# Side-chain requirements of a nanobody against a bacterial zinc ribbon protein

The target was a putative zinc ribbon domain-containing protein from bacteria.

Target sequence: MGTKFCQSCGMPMIASEQFGKNENGSINEDYCSYCFQNGNFTQDYTMEEMIEHCAQFTDEFNKGNNTNYTKKEAIEEMKKFFPLLKRWQQQV

Starting nanobody (VHH) sequence, numbered sequentially like the target: QWQLVESGGGLVQAGGSLRLSCTASSFTISSGLSGWYRQTAGNEREWVAFIDSFGKIFYADSVKGRFTISRDNAKNTVYLQMNSLKPEDTAVYYCATNKWVIYRRSEEYSYWGQGTPVTVSS

A model of the two together, with the target as the first chain:
């Protein structure tokens, strides 16, 4: 199984324990265990609420990506990116 | 050249120990999912051990209780302590880092080392 990225929060997933589980206990390849358990999302966030939650980690993201975003700049970048993730895409 | 550099491989007798090291040169290793794959001849790479940005650790069933992953953020290095080695652990061990993907980027999201061979003789 190749490396996957959580379609809710962008977290990389490799180990089976990192993946969320469907109601029947099988691996959900789209979402991580932080976001998805027992067939359901763990928080009832809007996309904007998830972006705000992830923005708390801007300093860590900067270190990992050799960037220097402020929290406001990181939020602006996430607003461009998160709509591409399956959880946040509009249907049809 | 290589953004991840492994060291510490070699030849060891069954039951012995080795410690692998992996140092990142152009990014902070704690900001992503970092750890180790291995590959035996004729097989696909298999994951071995990983540590995520929150410090949570994951092991493959085949190495649980024998291998220990750790991270030294000051040295920007992740380690794999391999104890009670078996001939079946013979492989090329690859360090890998997978970035947390929250921004659109032009860069790759996964980085690999060149690999370090480990041979466990019976």

Nothing here rests on measurement; all structures and effects on binding were predicted.

## CDR2 and CDR1 near target I14 and N66

With F50Y, in CDR2, the binder's predicted hold on the target loosened greatly relative to the parent sequence (the best design at each stage, here the starting one). Binder F50 had rested against target I14, whereas the candidate could not be placed reliably. The added hydroxyl may have been too bulky or too polar for this hydrophobic contact.

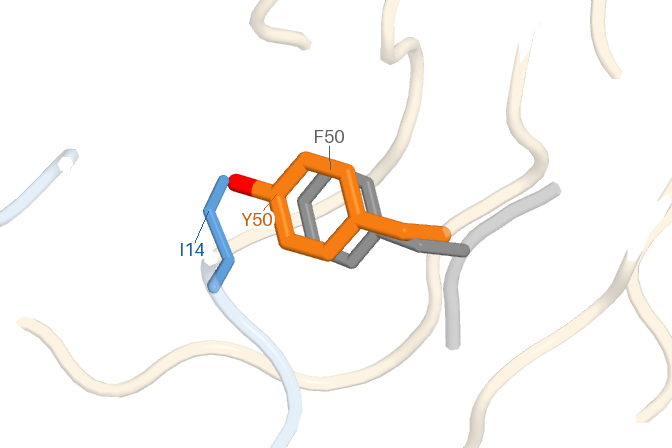
Binder edit F50Y beside target I14, with the old side chain in gray, the new one in orange and target residues in blue. These views use one predicted model apiece and draw its polar contacts as dashes; only those that persist from model to model count as bonds in the text.

I read the prediction for S26V, in CDR1, as neutral for binding, and the parent sequence was retained. Serine and valine alike only grazed target N66, which suggested that the position lay too far out for added hydrophobic surface to matter.

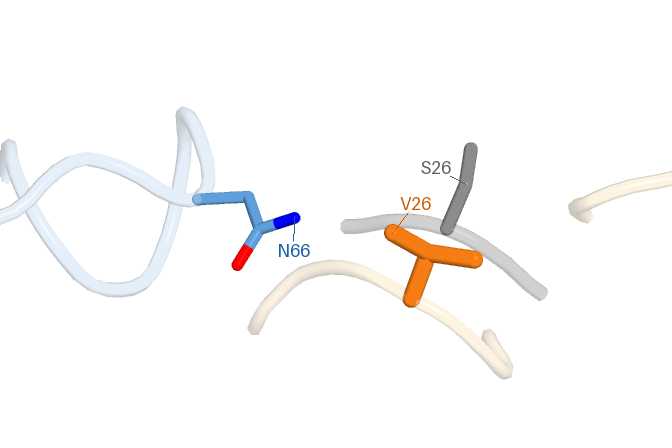
Binder edit S26V near target N66.

## CDR3 against the target's strands and helices

Following N98V, in CDR3, predicted affinity increased, and this candidate became the parent sequence. Binder N98 had hydrogen-bonded to target T3 and lain against T3 and P12. Valine gave up the hydrogen bond, kept both neighbours and also reached target F5. A branched hydrocarbon apparently suited these largely nonpolar surroundings better than an amide, which is costly to remove from water.

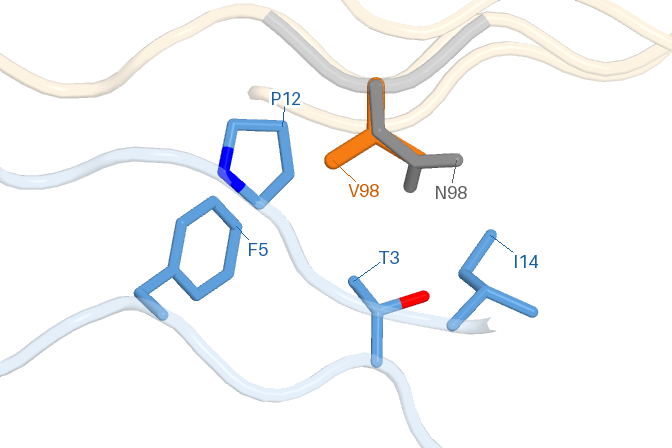
Binder edit N98V among target T3, F5, P12 and I14.

After W100V, two residues along, the modelled complex was far less stable. Binder W100 had spread across target C9, G10, M11, P12 and F61 while hydrogen-bonding to the C9 backbone. No dependable binding arrangement emerged with valine, which presumably fell short because it has neither the breadth of an indole ring nor a side-chain hydrogen-bond donor.

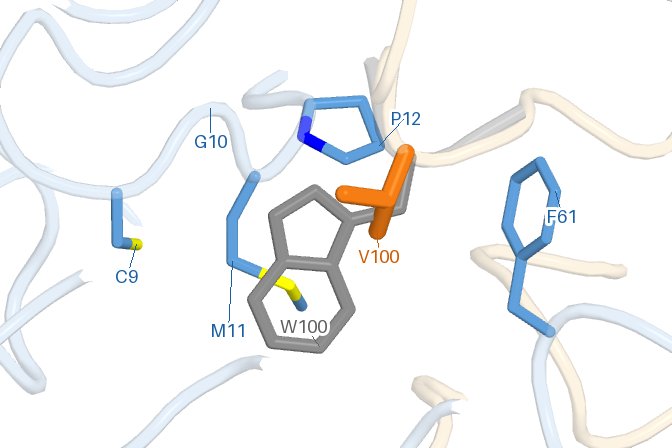
Binder edit W100V with target C9, G10, M11, P12 and F61.

With V98G, the binder's computed hold on the target weakened sharply. Valine had touched target T3, F5 and P12, whereas the glycine candidate had no trustworthy placement. Removing the side chain probably left a gap and may also have made the base of CDR3 more flexible.

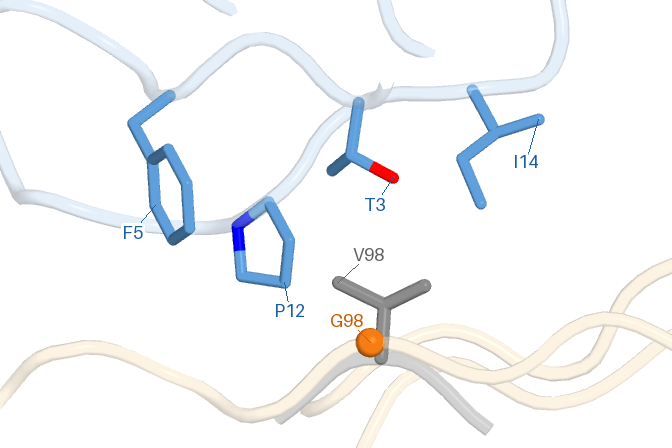
Binder edit V98G among target T3, F5, P12 and I14.

As I saw it, Y103F, in CDR3, was a large predicted loss for binding. Tyrosine had sat among target Y69, A74, E77 and M78; phenylalanine exchanged E77 for F61. Binder K99, W100 and R105 found new contacts, but W100 lost target F61, and binder V101 lost its backbone hydrogen bond to target G10. The hydroxyl may therefore have helped to seat the loop, although no hydrogen bond from it to the target was seen.

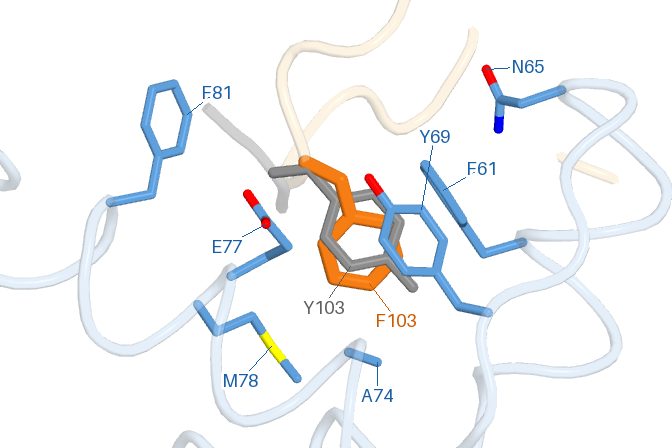
Binder edit Y103F amid target F61, Y69, A74, E77 and M78.

## CDR2 beside target A15, E17 and Q18

Predicted affinity rose above that of the parent sequence following F58Y, and the edit was carried forward with N98V. Both rings lay against target A15, E17 and Q18, and binder D52 now also packed against target Y34. The hydroxyl plausibly suited the polar glutamate and glutamine, though it formed no identified hydrogen bond. The same substitution had thus fared very differently here and at binder position 50, which faced an isoleucine.

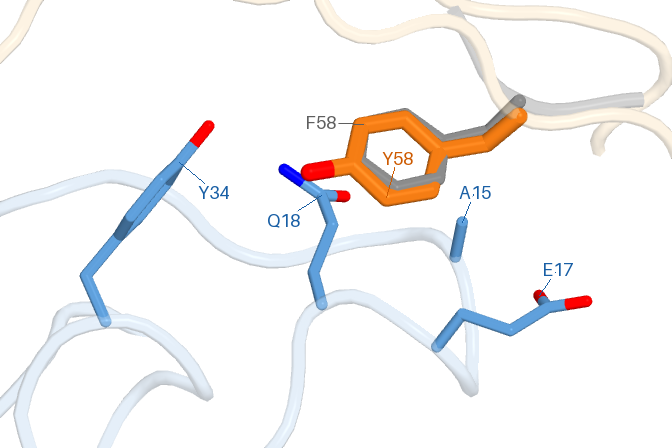
Binder edit F58Y with target A15, E17, Q18 and Y34.

## The middle of CDR3

When W100V was applied to the parent sequence now carrying Y58, the complex was again predicted to be much less stable. Tryptophan had still covered target C9 through P12 and F61, with its hydrogen bond to the C9 backbone, and valine again gave no reliable arrangement. The gain in CDR2 evidently could not make up for the missing indole.

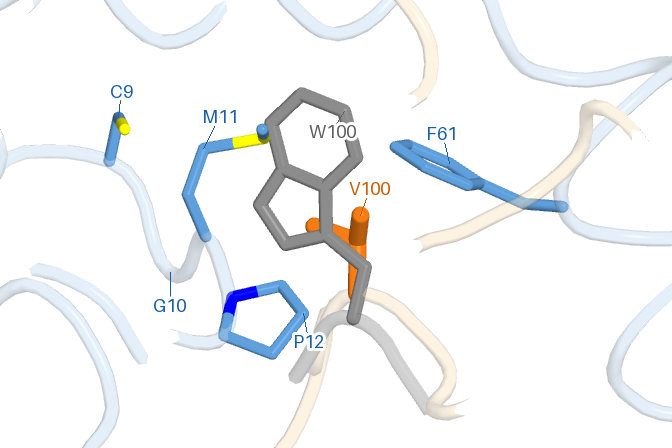
Binder edit W100V in the Y58 background, with target C9, G10, M11, P12 and F61.

With R104P, the binder's modelled grip slackened greatly. Arginine had leaned on target L84; proline met target F81 instead, and binder W100 lost its packing against target C9. Because proline restricts the backbone and lacks an amide hydrogen, the cost may have come more from distorting CDR3 than from changing partners.

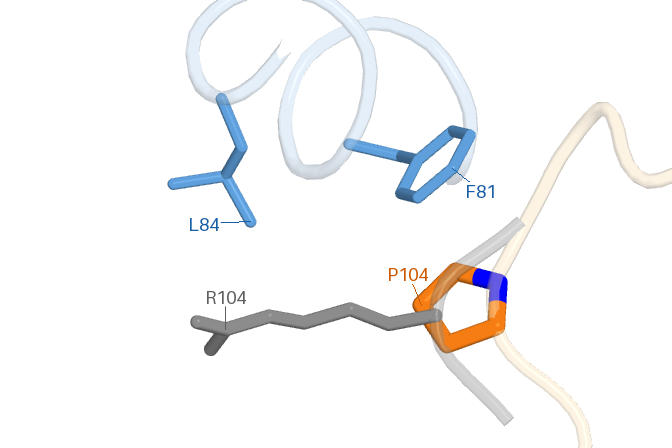
Binder edit R104P near target F81 and L84.

## CDR1 and CDR2 around target G64 and I14

In my reading, S31T, in CDR1, made no appreciable difference to predicted binding, and it was not kept. Serine had only brushed target E60 and G64, whereas threonine packed against both and hydrogen-bonded to the G64 backbone. These additions brought no evident benefit, perhaps because water served those groups about as well.

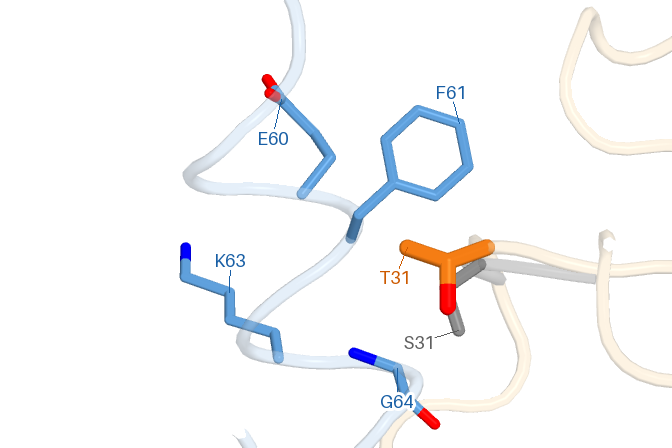
Binder edit S31T beside target E60, F61, K63 and G64.

Relative to the parent sequence, computed affinity decreased following L33T, also in CDR1. Leucine had spanned target P12, I14 and Q18, of which the shorter threonine reached only I14. Binder V98 picked up a contact with I14, while binder K99 lost a hydrogen bond to the target G64 backbone. A smaller, more polar side chain seemed to cover this patch less well.

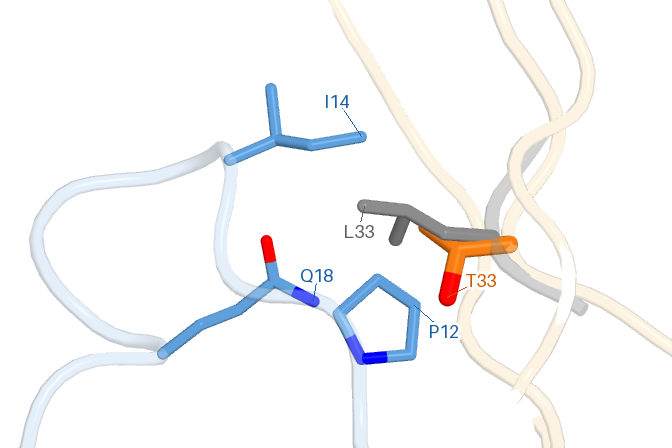
Binder edit L33T against target P12, I14 and Q18.

Following F50L, in CDR2, the modelled complex was more stable, and the edit joined N98V and F58Y in the parent sequence. Leucine met target I14 just as phenylalanine had. Binder S31 settled against target G64, while binder R45, V98 and K99 lost interactions with target M1, T3 and G64, respectively. These contacts did not explain the gain. Together with F50Y, the result suggested a confined site suited to a compact nonpolar side chain.

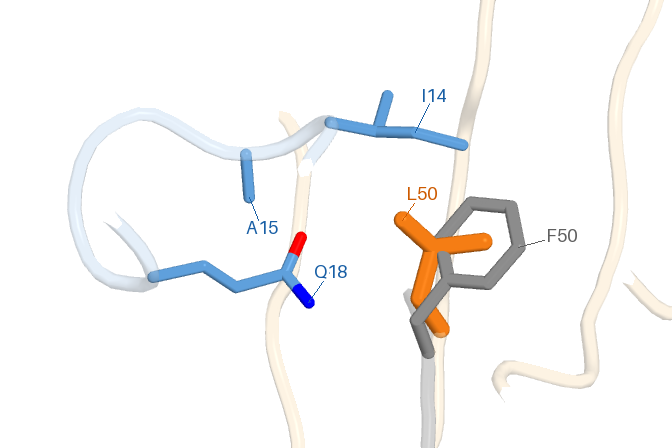
Binder edit F50L with target I14, A15 and Q18.

## CDR3 between target F5 and the helical surface

With K99T, the binder's predicted hold loosened. Lysine had made only glancing contact with target F5, P12 and N65, and threonine no longer reached N65. Binder W100 lost its packing on target C9, although binder F54 and Y103 gained target F57 and F61, respectively. The effect was possibly indirect, with a β-branched residue shifting the neighbouring tryptophan.

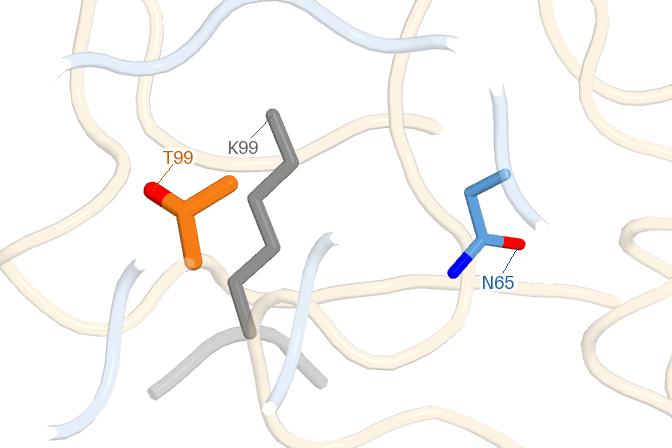
Binder edit K99T near target N65.

I took V101P to be a loss for predicted binding. Proline preserved valine's contacts with target F5 and F81 but, having no backbone NH, did not keep the main-chain hydrogen bond with target G10. New contacts from binder I102, Y103 and R105 did not compensate, which pointed to backbone pairing as part of this position's contribution.

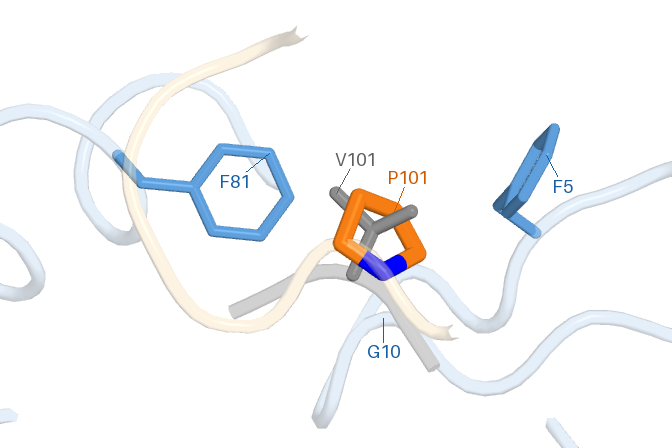
Binder edit V101P with target F5, G10 and F81.

Expected affinity fell steeply when Y103F was made in the parent sequence that now included L50 and Y58. This time the ring kept target Y69, A74 and E77 and traded M78 for F61, while binder W100 lost packing against target C9 and P12. In both backgrounds, then, phenylalanine met F61 and the tryptophan's contacts changed, supporting the inference that tyrosine helped to position the loop.

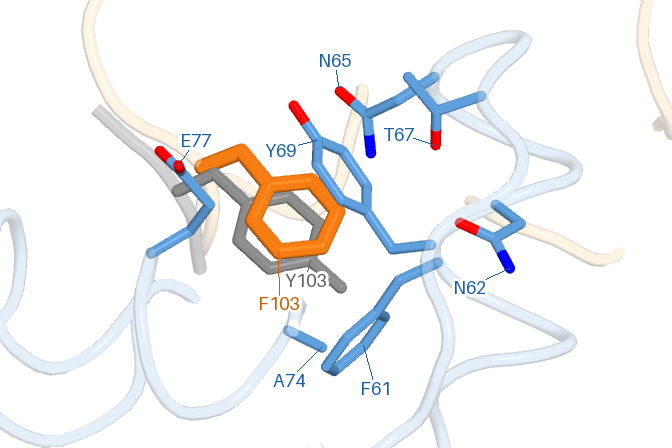
Binder edit Y103F in the L50 and Y58 background, amid target F61, Y69, A74 and E77.

After R105K, the computed complex was about as stable as before, and the parent sequence stood. Arginine had skimmed target T67, and lysine touched target F81 just as lightly, while binder Y103 gained target F61. Exchanging one long, positively charged side chain for another seemed to matter little at the margin of the interface.

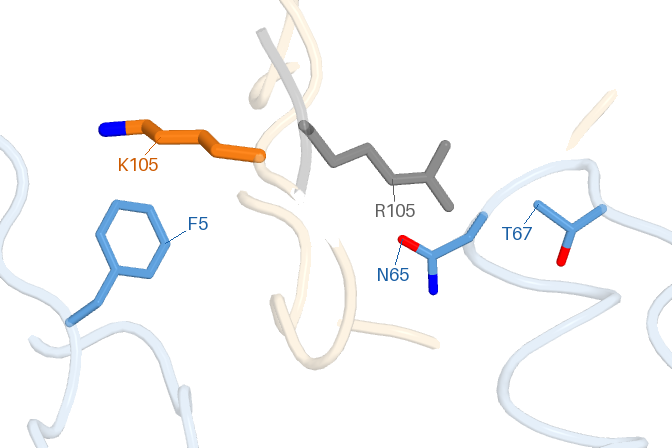
Binder edit R105K with target F5, N65 and T67.

## CDR1 over target P12, I14 and Q18

With L33N, the binder's hold on the target was predicted to be far looser. Asparagine retained leucine's contacts with target P12 and I14 and replaced the packing on Q18 with a hydrogen bond. Among other gains, binder K64 formed a salt bridge with target E17, but binder I102 lost target F82. As with threonine, placing a polar group against P12 and I14 probably cost more than the new interactions returned.

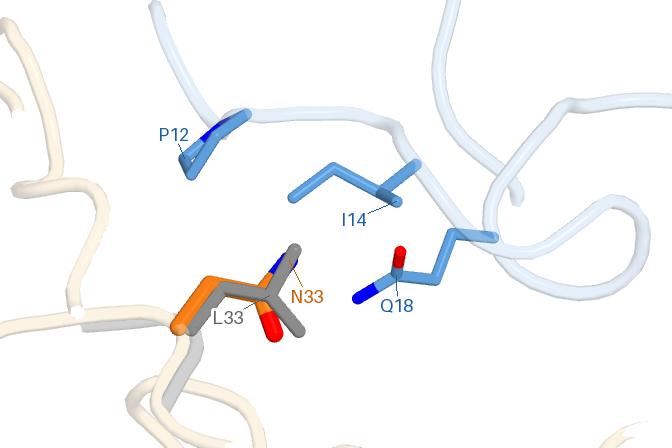
Binder edit L33N against target P12, I14 and Q18.

## The interface as a whole

The best design combined F50L, F58Y and N98V and was predicted to bind far better than the starting nanobody, with a confidently modelled interface.

Final sequence: QWQLVESGGGLVQAGGSLRLSCTASSFTISSGLSGWYRQTAGNEREWVALIDSFGKIYYADSVKGRFTISRDNAKNTVYLQMNSLKPEDTAVYYCATVKWVIYRRSEEYSYWGQGTPVTVSS

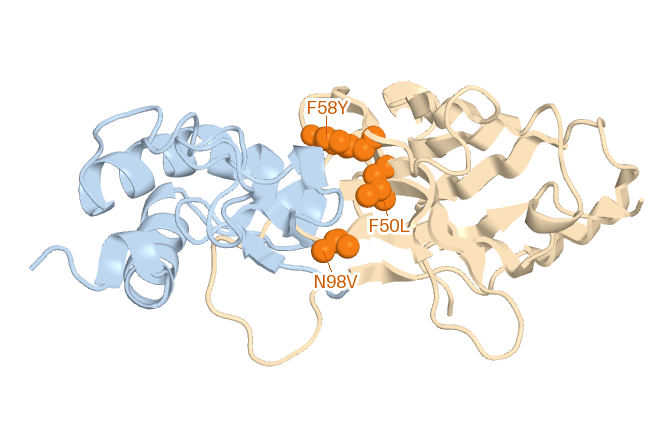
The whole final complex, with the target in pale blue, the binder in pale orange and the side chains from F50L, F58Y and N98V as orange spheres.

The predictions favored a binder whose CDR3 bridged the target's strands and helices. This called for a small hydrophobic valine at binder position 98 against target F5 and P12, tryptophan at 100 across target C9 through P12, and a residue at 101 able to pair its backbone with target G10. Tyrosine, hydroxyl included, was preferred at 103. Binder I102, never edited, added nonpolar contacts with target F61, M78 and F82.

A second cluster surrounded target I14, where the predictions favored leucine at binder positions 33 and 50, alongside the untested framework residues Y37 and W47. Tyrosine was preferred at 58, beside the more polar target E17 and Q18. Binder D52 and F54, also untested, engaged target Y34, while the edits at 26, 31 and 105 made little difference.

The predictions disfavored polar groups against target I14, shrinking binder V98 or W100, removing the Y103 hydroxyl, threonine at 99, and proline at 101 or 104. Overall, they rewarded well-fitted nonpolar packing and an undisturbed CDR3 more than additional hydrogen bonds.